Binding Mycoplasmopsis GrpE with a Nanobody: Problems and Solutions

The target is GrpE from Mycoplasmopsis, the nucleotide exchange factor that serves the DnaK chaperone; the sequence used may be one domain of it. The binder is a nanobody of 113 residues, and both chains are numbered sequentially as shown. No laboratory measurement enters here: the structures and the binding effects are all computational predictions.

Target sequence: MGFNIVSKQFENLLEENGVQLIRPELNTEFNPEFQEAIDFKEDSESHNKVLKVVRLGFSLNGRVVVPASVILSKKISN
Starting nanobody: DVQLVESGGGLVQPGGSLRLSCAASESFVSRHSIAWYRQGPGEQRELVAVIFLLGGLDYADSVKGRFTISRDNAKNMVYLLMSNLRPEDTAVYYCNRFGGTPWGQGTQVTVSS

Backbone model:
Amino acid sequence: MGFNIVSKQFENLLEENGVQLIRPELNTEFNPEFQEAIDFKEDSESHNKVLKVVRLGFSLNGRVVVPASVILSKKISN
Amino acid sequence: DVQLVESGGGLVQPGGSLRLSCAASESFVSRHSIAWYRQGPGEQRELVAVIFLLGGLDYADSVKGRFTISRDNAKNMVYLLMSNLRPEDTAVYYCNRFGGTPWGQGTQVTVSS
């Protein structure tokens, strides 16, 4: 199967042209430099952490062009 | 590129009301989650309210039930309706993209007897 090889070649081409994808990790702190928070969901454990990545972002030559779209946790108080 | 301009602050007595406005250029308000922040004398800036792009609303515990954030996409405006104001609500109020920088000049709200 050549899917990984083709995907890697495409990622290399992006990097060679100065494009980096913005791929937030789940359960990490919200980072507004690279991310846009578009909604929240209540969560019993965490607050202001990335629960879901709705859309990847990208930067060009070190500058964010499109931030990643994320849904954040909001801790329930009770 | 995009500027957000706060207005509507002033001096009010405790228990009074004010409506703050956040005017943006272009279609900024319809494309981003927008928040109000405030900074009191000698205090750090704190989050007051958020209206998320997909419609979710979140408020600081200290203002729940008294403040209401709303958005008018057609006018490219976000509002903060503040009711039952208290002296501790005295601050400069700023609007911005949730999590964004830089900050505008803000609008001063003073609640004083």

The site on the target combines strand residues (Q35, E36, A37, D39, F40, N48, L72, K74) with loop residues (F30, P32, I38, H47, P67, S77). It therefore offers greasy surface, acidic groups at E36 and D39, a basic one at K74, and exposed backbone. In the starting model, binder CDR1 meets the target at E36 and A37 through H32 and S33. CDR2 lies along target residues 37 to 40 through F52, L53 and L54, while its D58 pairs with K74. In CDR3, R97 holds E36 and the backbone of P32 and Q35, and F98 rests on F30 and A37. This design is the first baseline; a variant replaces it only if predicted to bind more tightly.

Problem: The first variant is L53F/L54I, in CDR2. Both leucines share backbone hydrogen bonds with target I38 and pack against it, and L54 also touches D39. Can this stretch accept a larger ring beside a branched side chain?

Solution: The predicted effect is strongly negative, and the baseline stays. The variant has no reliably modelled position on the target, so its new contacts cannot be read. Both new residues are still hydrophobic, so lost greasiness is not the answer; a poor fit of the changed shapes is possible, but the two mutations are not separated.

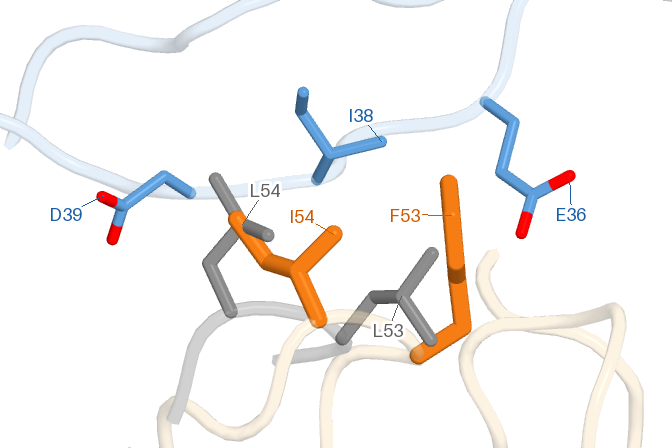
Close-up of L54I and L53F, with old side chains gray, new ones orange, and target residues E36, I38 and D39 blue. Throughout, dashed lines are the polar contacts of just the one model drawn; the text follows the consensus of the predictions, so the two can differ.

Problem: The next variant is H32Y/L53R. In CDR1, H32 hydrogen-bonds to target E36 and packs on it; in CDR2, L53 pairs with I38 through the backbone and packs on it. What happens with a tyrosine and an arginine there?

Solution: This variant is predicted to bind more weakly, so the baseline is unchanged. Y32 still packs on E36 but without the hydrogen bond, and R53 still packs on I38 but without the backbone pairing. Losing polar contacts on both sides probably contributes, though the share of each mutation is unknown.

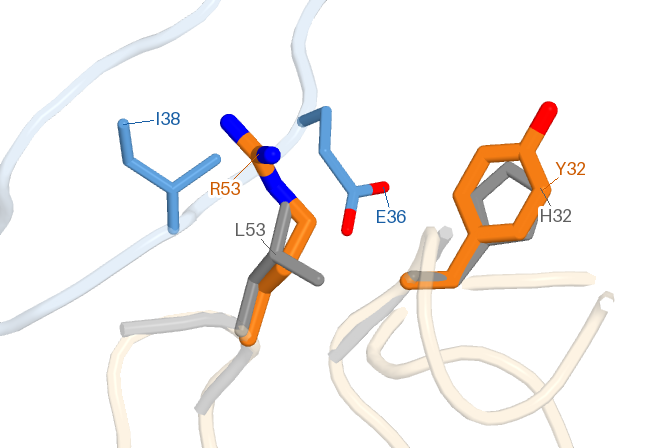
Close-up of L53R and H32Y, with target residues E36 and I38.

Problem: G56S changes a CDR2 glycine that only grazes target D39 and F40. Does a small hydroxyl-bearing side chain matter here?

Solution: The mutation is predicted to be beneficial, and S56 joins the baseline. The serine hydrogen-bonds to D39 and packs on F40. Glycine has no side chain to offer, so the likely gain is a small polar group beside an acidic residue.

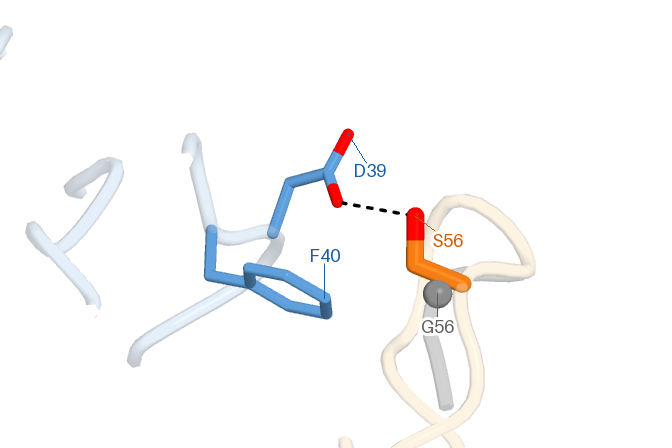
Close-up of G56S, with target residues D39 and F40.

Problem: I34V/S56G pairs a CDR1 mutation with a return to glycine at position 56. I34 has no steady contact with the target; S56 holds D39 and packs on F40. How does the pair compare with the baseline?

Solution: Computed binding goes down, and the baseline keeps I34 and S56. V34 also makes no steady contact, while G56 is back to grazing D39 and F40. The loss of the serine's contacts fits the result, although any effect of I34V remains mixed in.

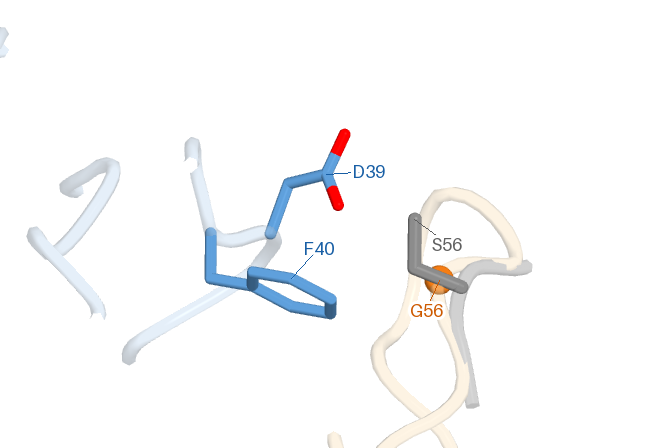
Close-up of S56G, with target residues D39 and F40.

Problem: L53I/D58Y alters two CDR2 positions. L53 has its backbone pairing and packing with target I38, and D58 packs on K74 and forms a salt bridge with it. Is an aromatic ring a fair exchange for that charge pair?

Solution: The pair is computed to be favorable, and I53 and Y58 enter the baseline. Y58 packs on both F40 and K74, while I53 packs on E36 and I38 without the backbone bond. Elsewhere, binder D61 gains a hydrogen bond to S77, and F98 now packs on L72. A plausible reason is that tyrosine's ring suits the aromatic F40, but the two mutations are not tested apart.

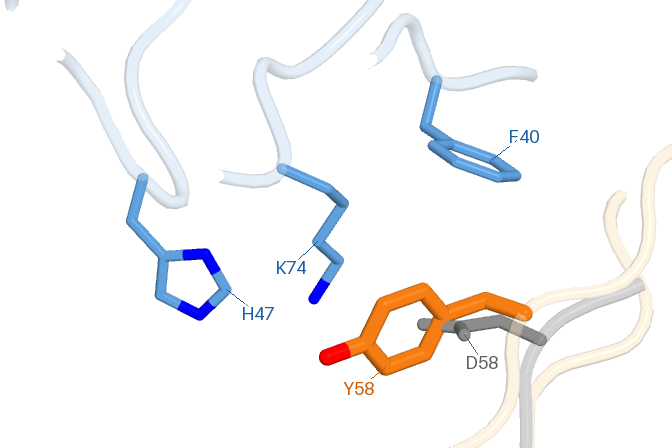
Close-up of D58Y, with target residues F40, H47 and K74.

Problem: F52M/S56I puts two flexible or greasy side chains into CDR2. F52 packs across target A37, I38, D39 and F40; S56 bonds to D39 and packs on F40. Can hydrophobic bulk stand in for them?

Solution: The variant is predicted to bind far more weakly, and the baseline stands. Its placement on the target is too uncertain for contacts to be assigned. Methionine lacks phenylalanine's ring and isoleucine cannot hydrogen-bond through its side chain, so either change could hurt.

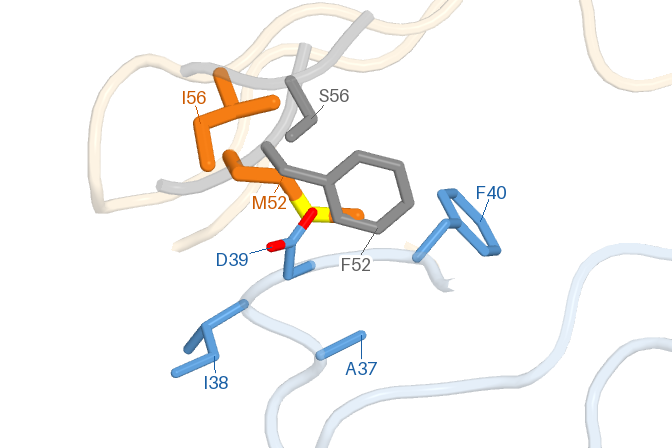
Close-up of F52M and S56I, with target residues A37, I38, D39 and F40.

Problem: S56M stands alone, so position 56 is tested directly. The serine it replaces hydrogen-bonds to target D39 and packs on F40. Would a longer, nonpolar side chain do as well?

Solution: No; the mutation is predicted to be strongly deleterious, and S56 stays. The model does not settle on a dependable arrangement for the complex. The likely problem is a bulky, nonpolar side chain where a small polar one sits beside an acidic residue.

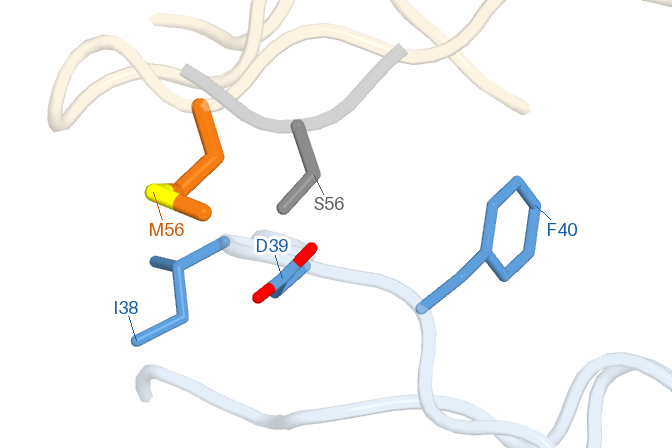
Close-up of S56M, with target residues I38, D39 and F40.

Problem: S56G is now tried by itself, in the baseline that carries I53 and Y58. Again the serine's bond to target D39 and packing on F40 are at stake. How much depends on them?

Solution: A great deal, by this prediction: computed binding goes down sharply, and the serine is kept. G56 has no steady contact with the target at all. The missing side chain explains the lost contacts, though perhaps not the full size of the drop.

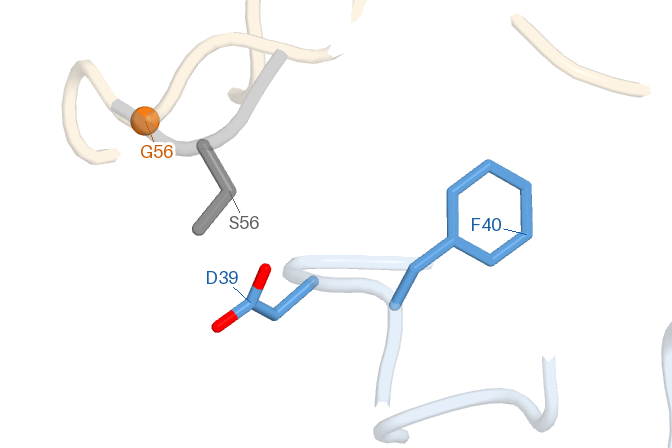
Close-up of S56G, with target residues D39 and F40.

Problem: F52P/R97N reaches into CDR2 and CDR3 together. F52 packs on target A37, I38, D39 and F40. R97 hydrogen-bonds to the backbone of P32 and Q35 and forms a salt bridge with E36. What do proline and asparagine make of these roles?

Solution: The predicted effect is severely negative, and the baseline does not move. No trustworthy contacts can be listed for the variant. Asparagine is neutral and cannot replace the salt bridge, and proline has no aromatic ring; which loss weighs more is not resolved.

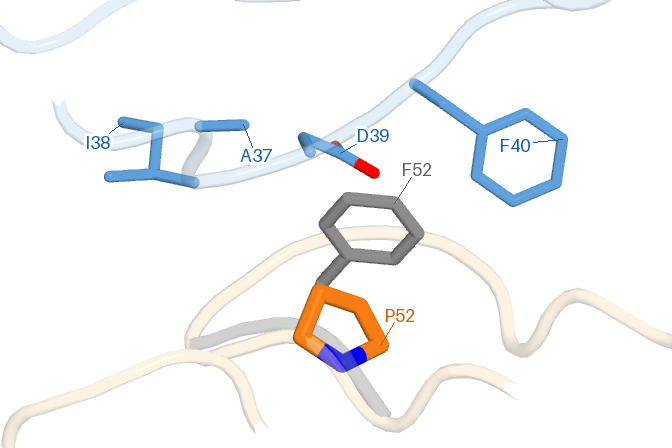
Close-up of F52P, with the variant laid onto the earlier design's pose and target residues A37, I38, D39 and F40.

Problem: S56G/Y58D restores the starting residues at both CDR2 positions while I53 remains. S56 touches target D39 and F40; Y58 packs on F40 and K74. Does the returning charge make up for what leaves?

Solution: It does not: the variant is predicted to bind more weakly, and the baseline holds. D58 regains the salt bridge with K74 and still packs on F40 and K74, but G56 only brushes D39 and F40, and D61 loses its bond to S77. The regained charge pair apparently does not offset the other losses.

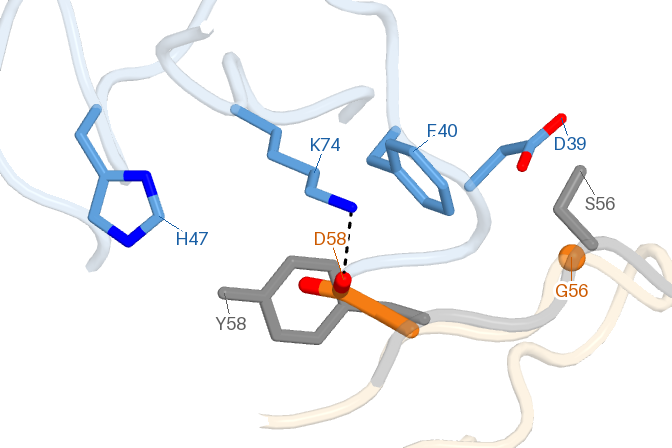
Close-up of Y58D and S56G, with target residues D39, F40, H47 and K74.

Problem: L57E/F98Y joins a CDR2 mutation to one in CDR3. L57 hardly meets target F40, whereas F98 packs on F30, A37 and L72. What could one added hydroxyl at position 98 change?

Solution: The pair is predicted to be beneficial, and E57 and Y98 become part of the baseline. Y98 keeps its packing on F30 and A37, gives up L72, and hydrogen-bonds to N48 and K74. E57 still makes only slight contact with F40. The new polar contacts are the likelier source of the gain, but L57E is not excluded.

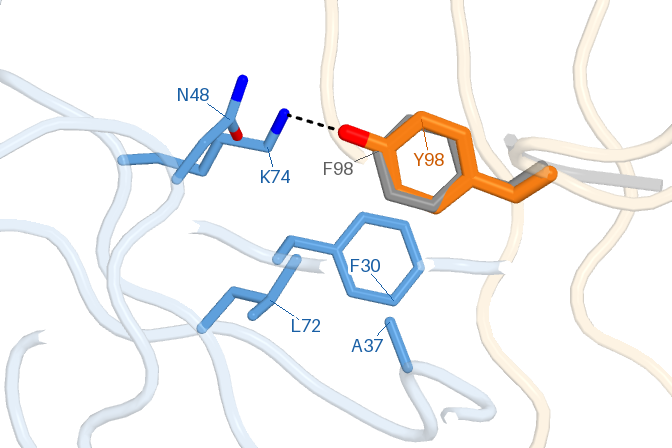
Close-up of F98Y, with target residues F30, A37, N48, L72 and K74.

Problem: S33A removes a single hydroxyl from CDR1. S33 hydrogen-bonds to target E36 through its own backbone, and its side chain bonds to the backbone of A37. Is the side chain needed?

Solution: It appears so, since the mutation is computed to be unfavorable and S33 stays. A33 keeps the backbone bond to E36 but loses the one to A37. Y98 also stops packing on A37, while I53 gains a backbone bond with I38. Alanine cannot make the serine's side-chain hydrogen bond, which is a reasonable explanation.

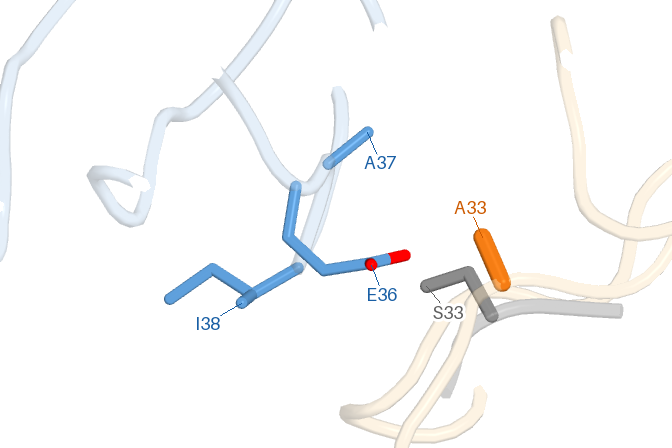
Close-up of S33A, with target residues E36, A37 and I38.

Problem: R97F/G99F places two aromatic rings in CDR3. R97 holds the backbone of target P32 and Q35 and the charge of E36; G99 barely reaches P32. Can greasy contact replace the arginine's work?

Solution: The variant is predicted to bind far more weakly, leaving the baseline as it was. F99 packs on F30 and P32, but F97 finds no steady partner. H32 loses its packing on E36, S33 its backbone bond there, and Y98 its packing on F30. Phenylalanine has no charge to pair with E36, which probably matters, though G99F may also disturb the loop.

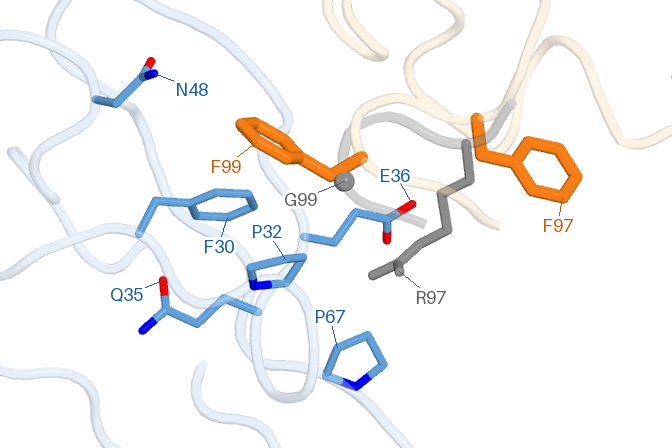
Close-up of R97F and G99F, with target residues F30, P32, Q35, E36, N48 and P67.

Problem: I53V/Y98L trims one side chain in CDR2 and changes one in CDR3. I53 packs on target E36 and I38; Y98 packs on F30 and A37 and hydrogen-bonds to N48 and K74. Is hydrophobic character enough at these places?

Solution: Computed binding goes down, and the baseline is retained. V53 packs only on I38, and L98 only on F30. Leucine cannot supply tyrosine's hydrogen bonds, a likely part of the loss, but the smaller valine may add to it.

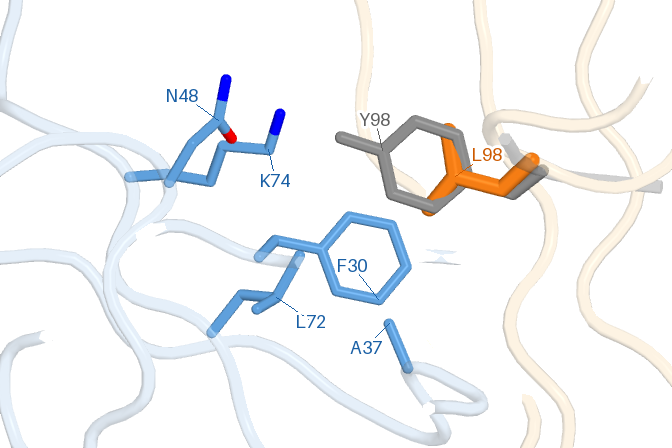
Close-up of Y98L, with target residues F30, A37, N48, L72 and K74.

Problem: L54V/Y58D changes CDR2 at two points. L54 pairs with target I38 through the backbone and packs on I38 and D39; Y58 packs on F40 and K74. Does the K74 salt bridge help more in this setting?

Solution: The predicted effect is strongly negative, so L54 and Y58 remain. V54 keeps the backbone bond and the contact with D39 but no longer packs on I38. D58 forms the salt bridge and packs on F40 and K74, yet D61 loses S77 and Y98 loses its bond to K74. Valine's smaller side chain may explain the lost packing; the contacts do not divide the blame.

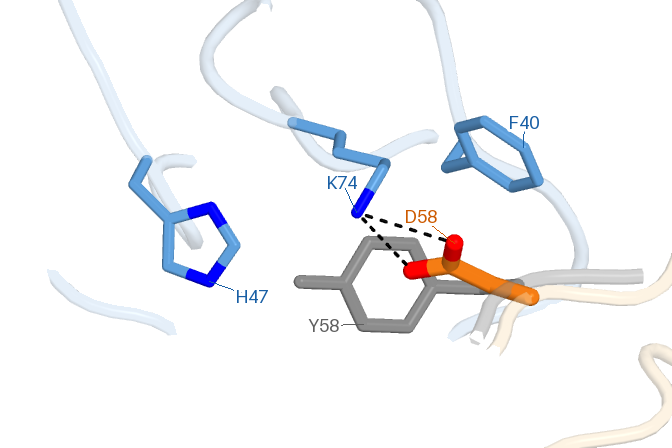
Close-up of Y58D, with target residues F40, H47 and K74.

Problem: S33Y/R97G enlarges a CDR1 residue and strips a CDR3 one. S33 bonds to target E36 and to the backbone of A37; R97 bonds to the backbone of P32 and Q35 and pairs with E36. What survives?

Solution: The variant is predicted to bind much more weakly, and the baseline is kept. Its complex is not modelled with enough confidence to say which contacts survive. Glycine has no side chain to replace arginine's charge, while tyrosine is much bulkier than serine; the two effects cannot be told apart.

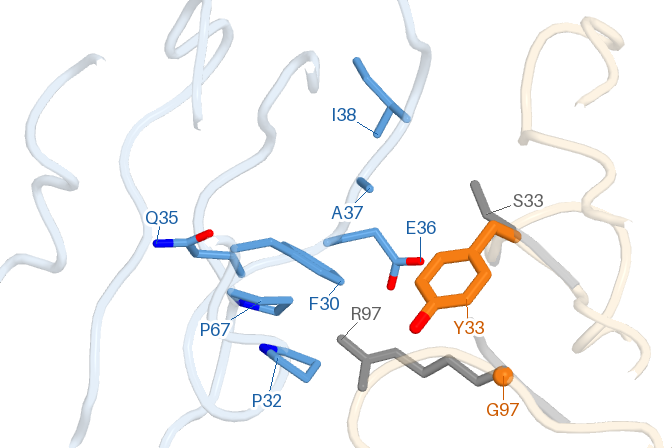
Close-up of S33Y and R97G, with the variant laid onto the earlier design's pose and target residues F30, P32, Q35, E36, A37, I38 and P67.

Problem: S56L/Y58G swaps a small polar residue for a greasy one and an aromatic residue for none. S56 bonds to target D39 and packs on F40; Y58 packs on F40 and K74. Can the leucine cover for both?

Solution: It is computed to be highly unfavorable, and the baseline is not replaced. Again, no firm set of contacts emerges. Leucine cannot hydrogen-bond to D39 through its side chain, and glycine has no ring for F40, so both mutations are plausible causes.

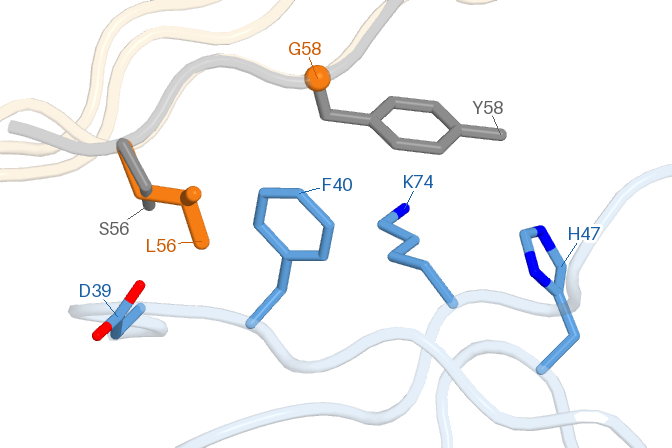
Close-up of S56L and Y58G, with the variant laid onto the earlier design's pose and target residues D39, F40, H47 and K74.

The overall best is therefore the baseline set by L57E/F98Y. Relative to the start it carries L53I, G56S, L57E, D58Y and F98Y, and it is predicted to bind far more tightly.

Final nanobody: DVQLVESGGGLVQPGGSLRLSCAASESFVSRHSIAWYRQGPGEQRELVAVIFILGSEYYADSVKGRFTISRDNAKNMVYLLMSNLRPEDTAVYYCNRYGGTPWGQGTQVTVSS

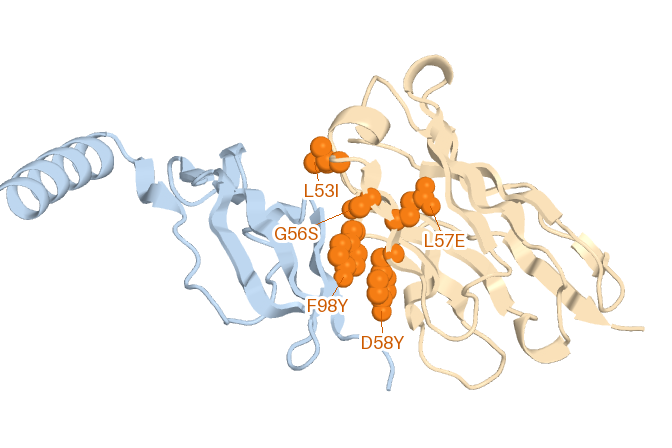
The whole final complex, with the target pale blue, the binder pale orange, and the side chains that differ from the start shown as orange spheres.

What does this target want from a binder? The predictions favor a small polar residue at 56, where serine meets D39 and F40; glycine and methionine each do worse alone, and isoleucine and leucine fail in pairs. They also favor serine at 33, whose side chain reaches the backbone of A37. At 97 they favor arginine, to pair with E36 and hold the nearby backbone; every variant without it is much worse, though always with a second mutation present. Tyrosine looks best at 58, against F40 and K74, and at 98, where it combines packing on F30 and A37 with hydrogen bonds to N48 and K74, but neither gain is isolated. F52, L54 and H32 are best left alone on present evidence, which comes only from paired mutations. Position 53 accepts leucine or isoleucine, while phenylalanine, arginine and valine appear only in weaker pairs. The things to avoid are bulky greasy side chains beside D39, loss of the positive charge facing E36, and reliance on a salt bridge to K74 at the expense of the tyrosine at 58.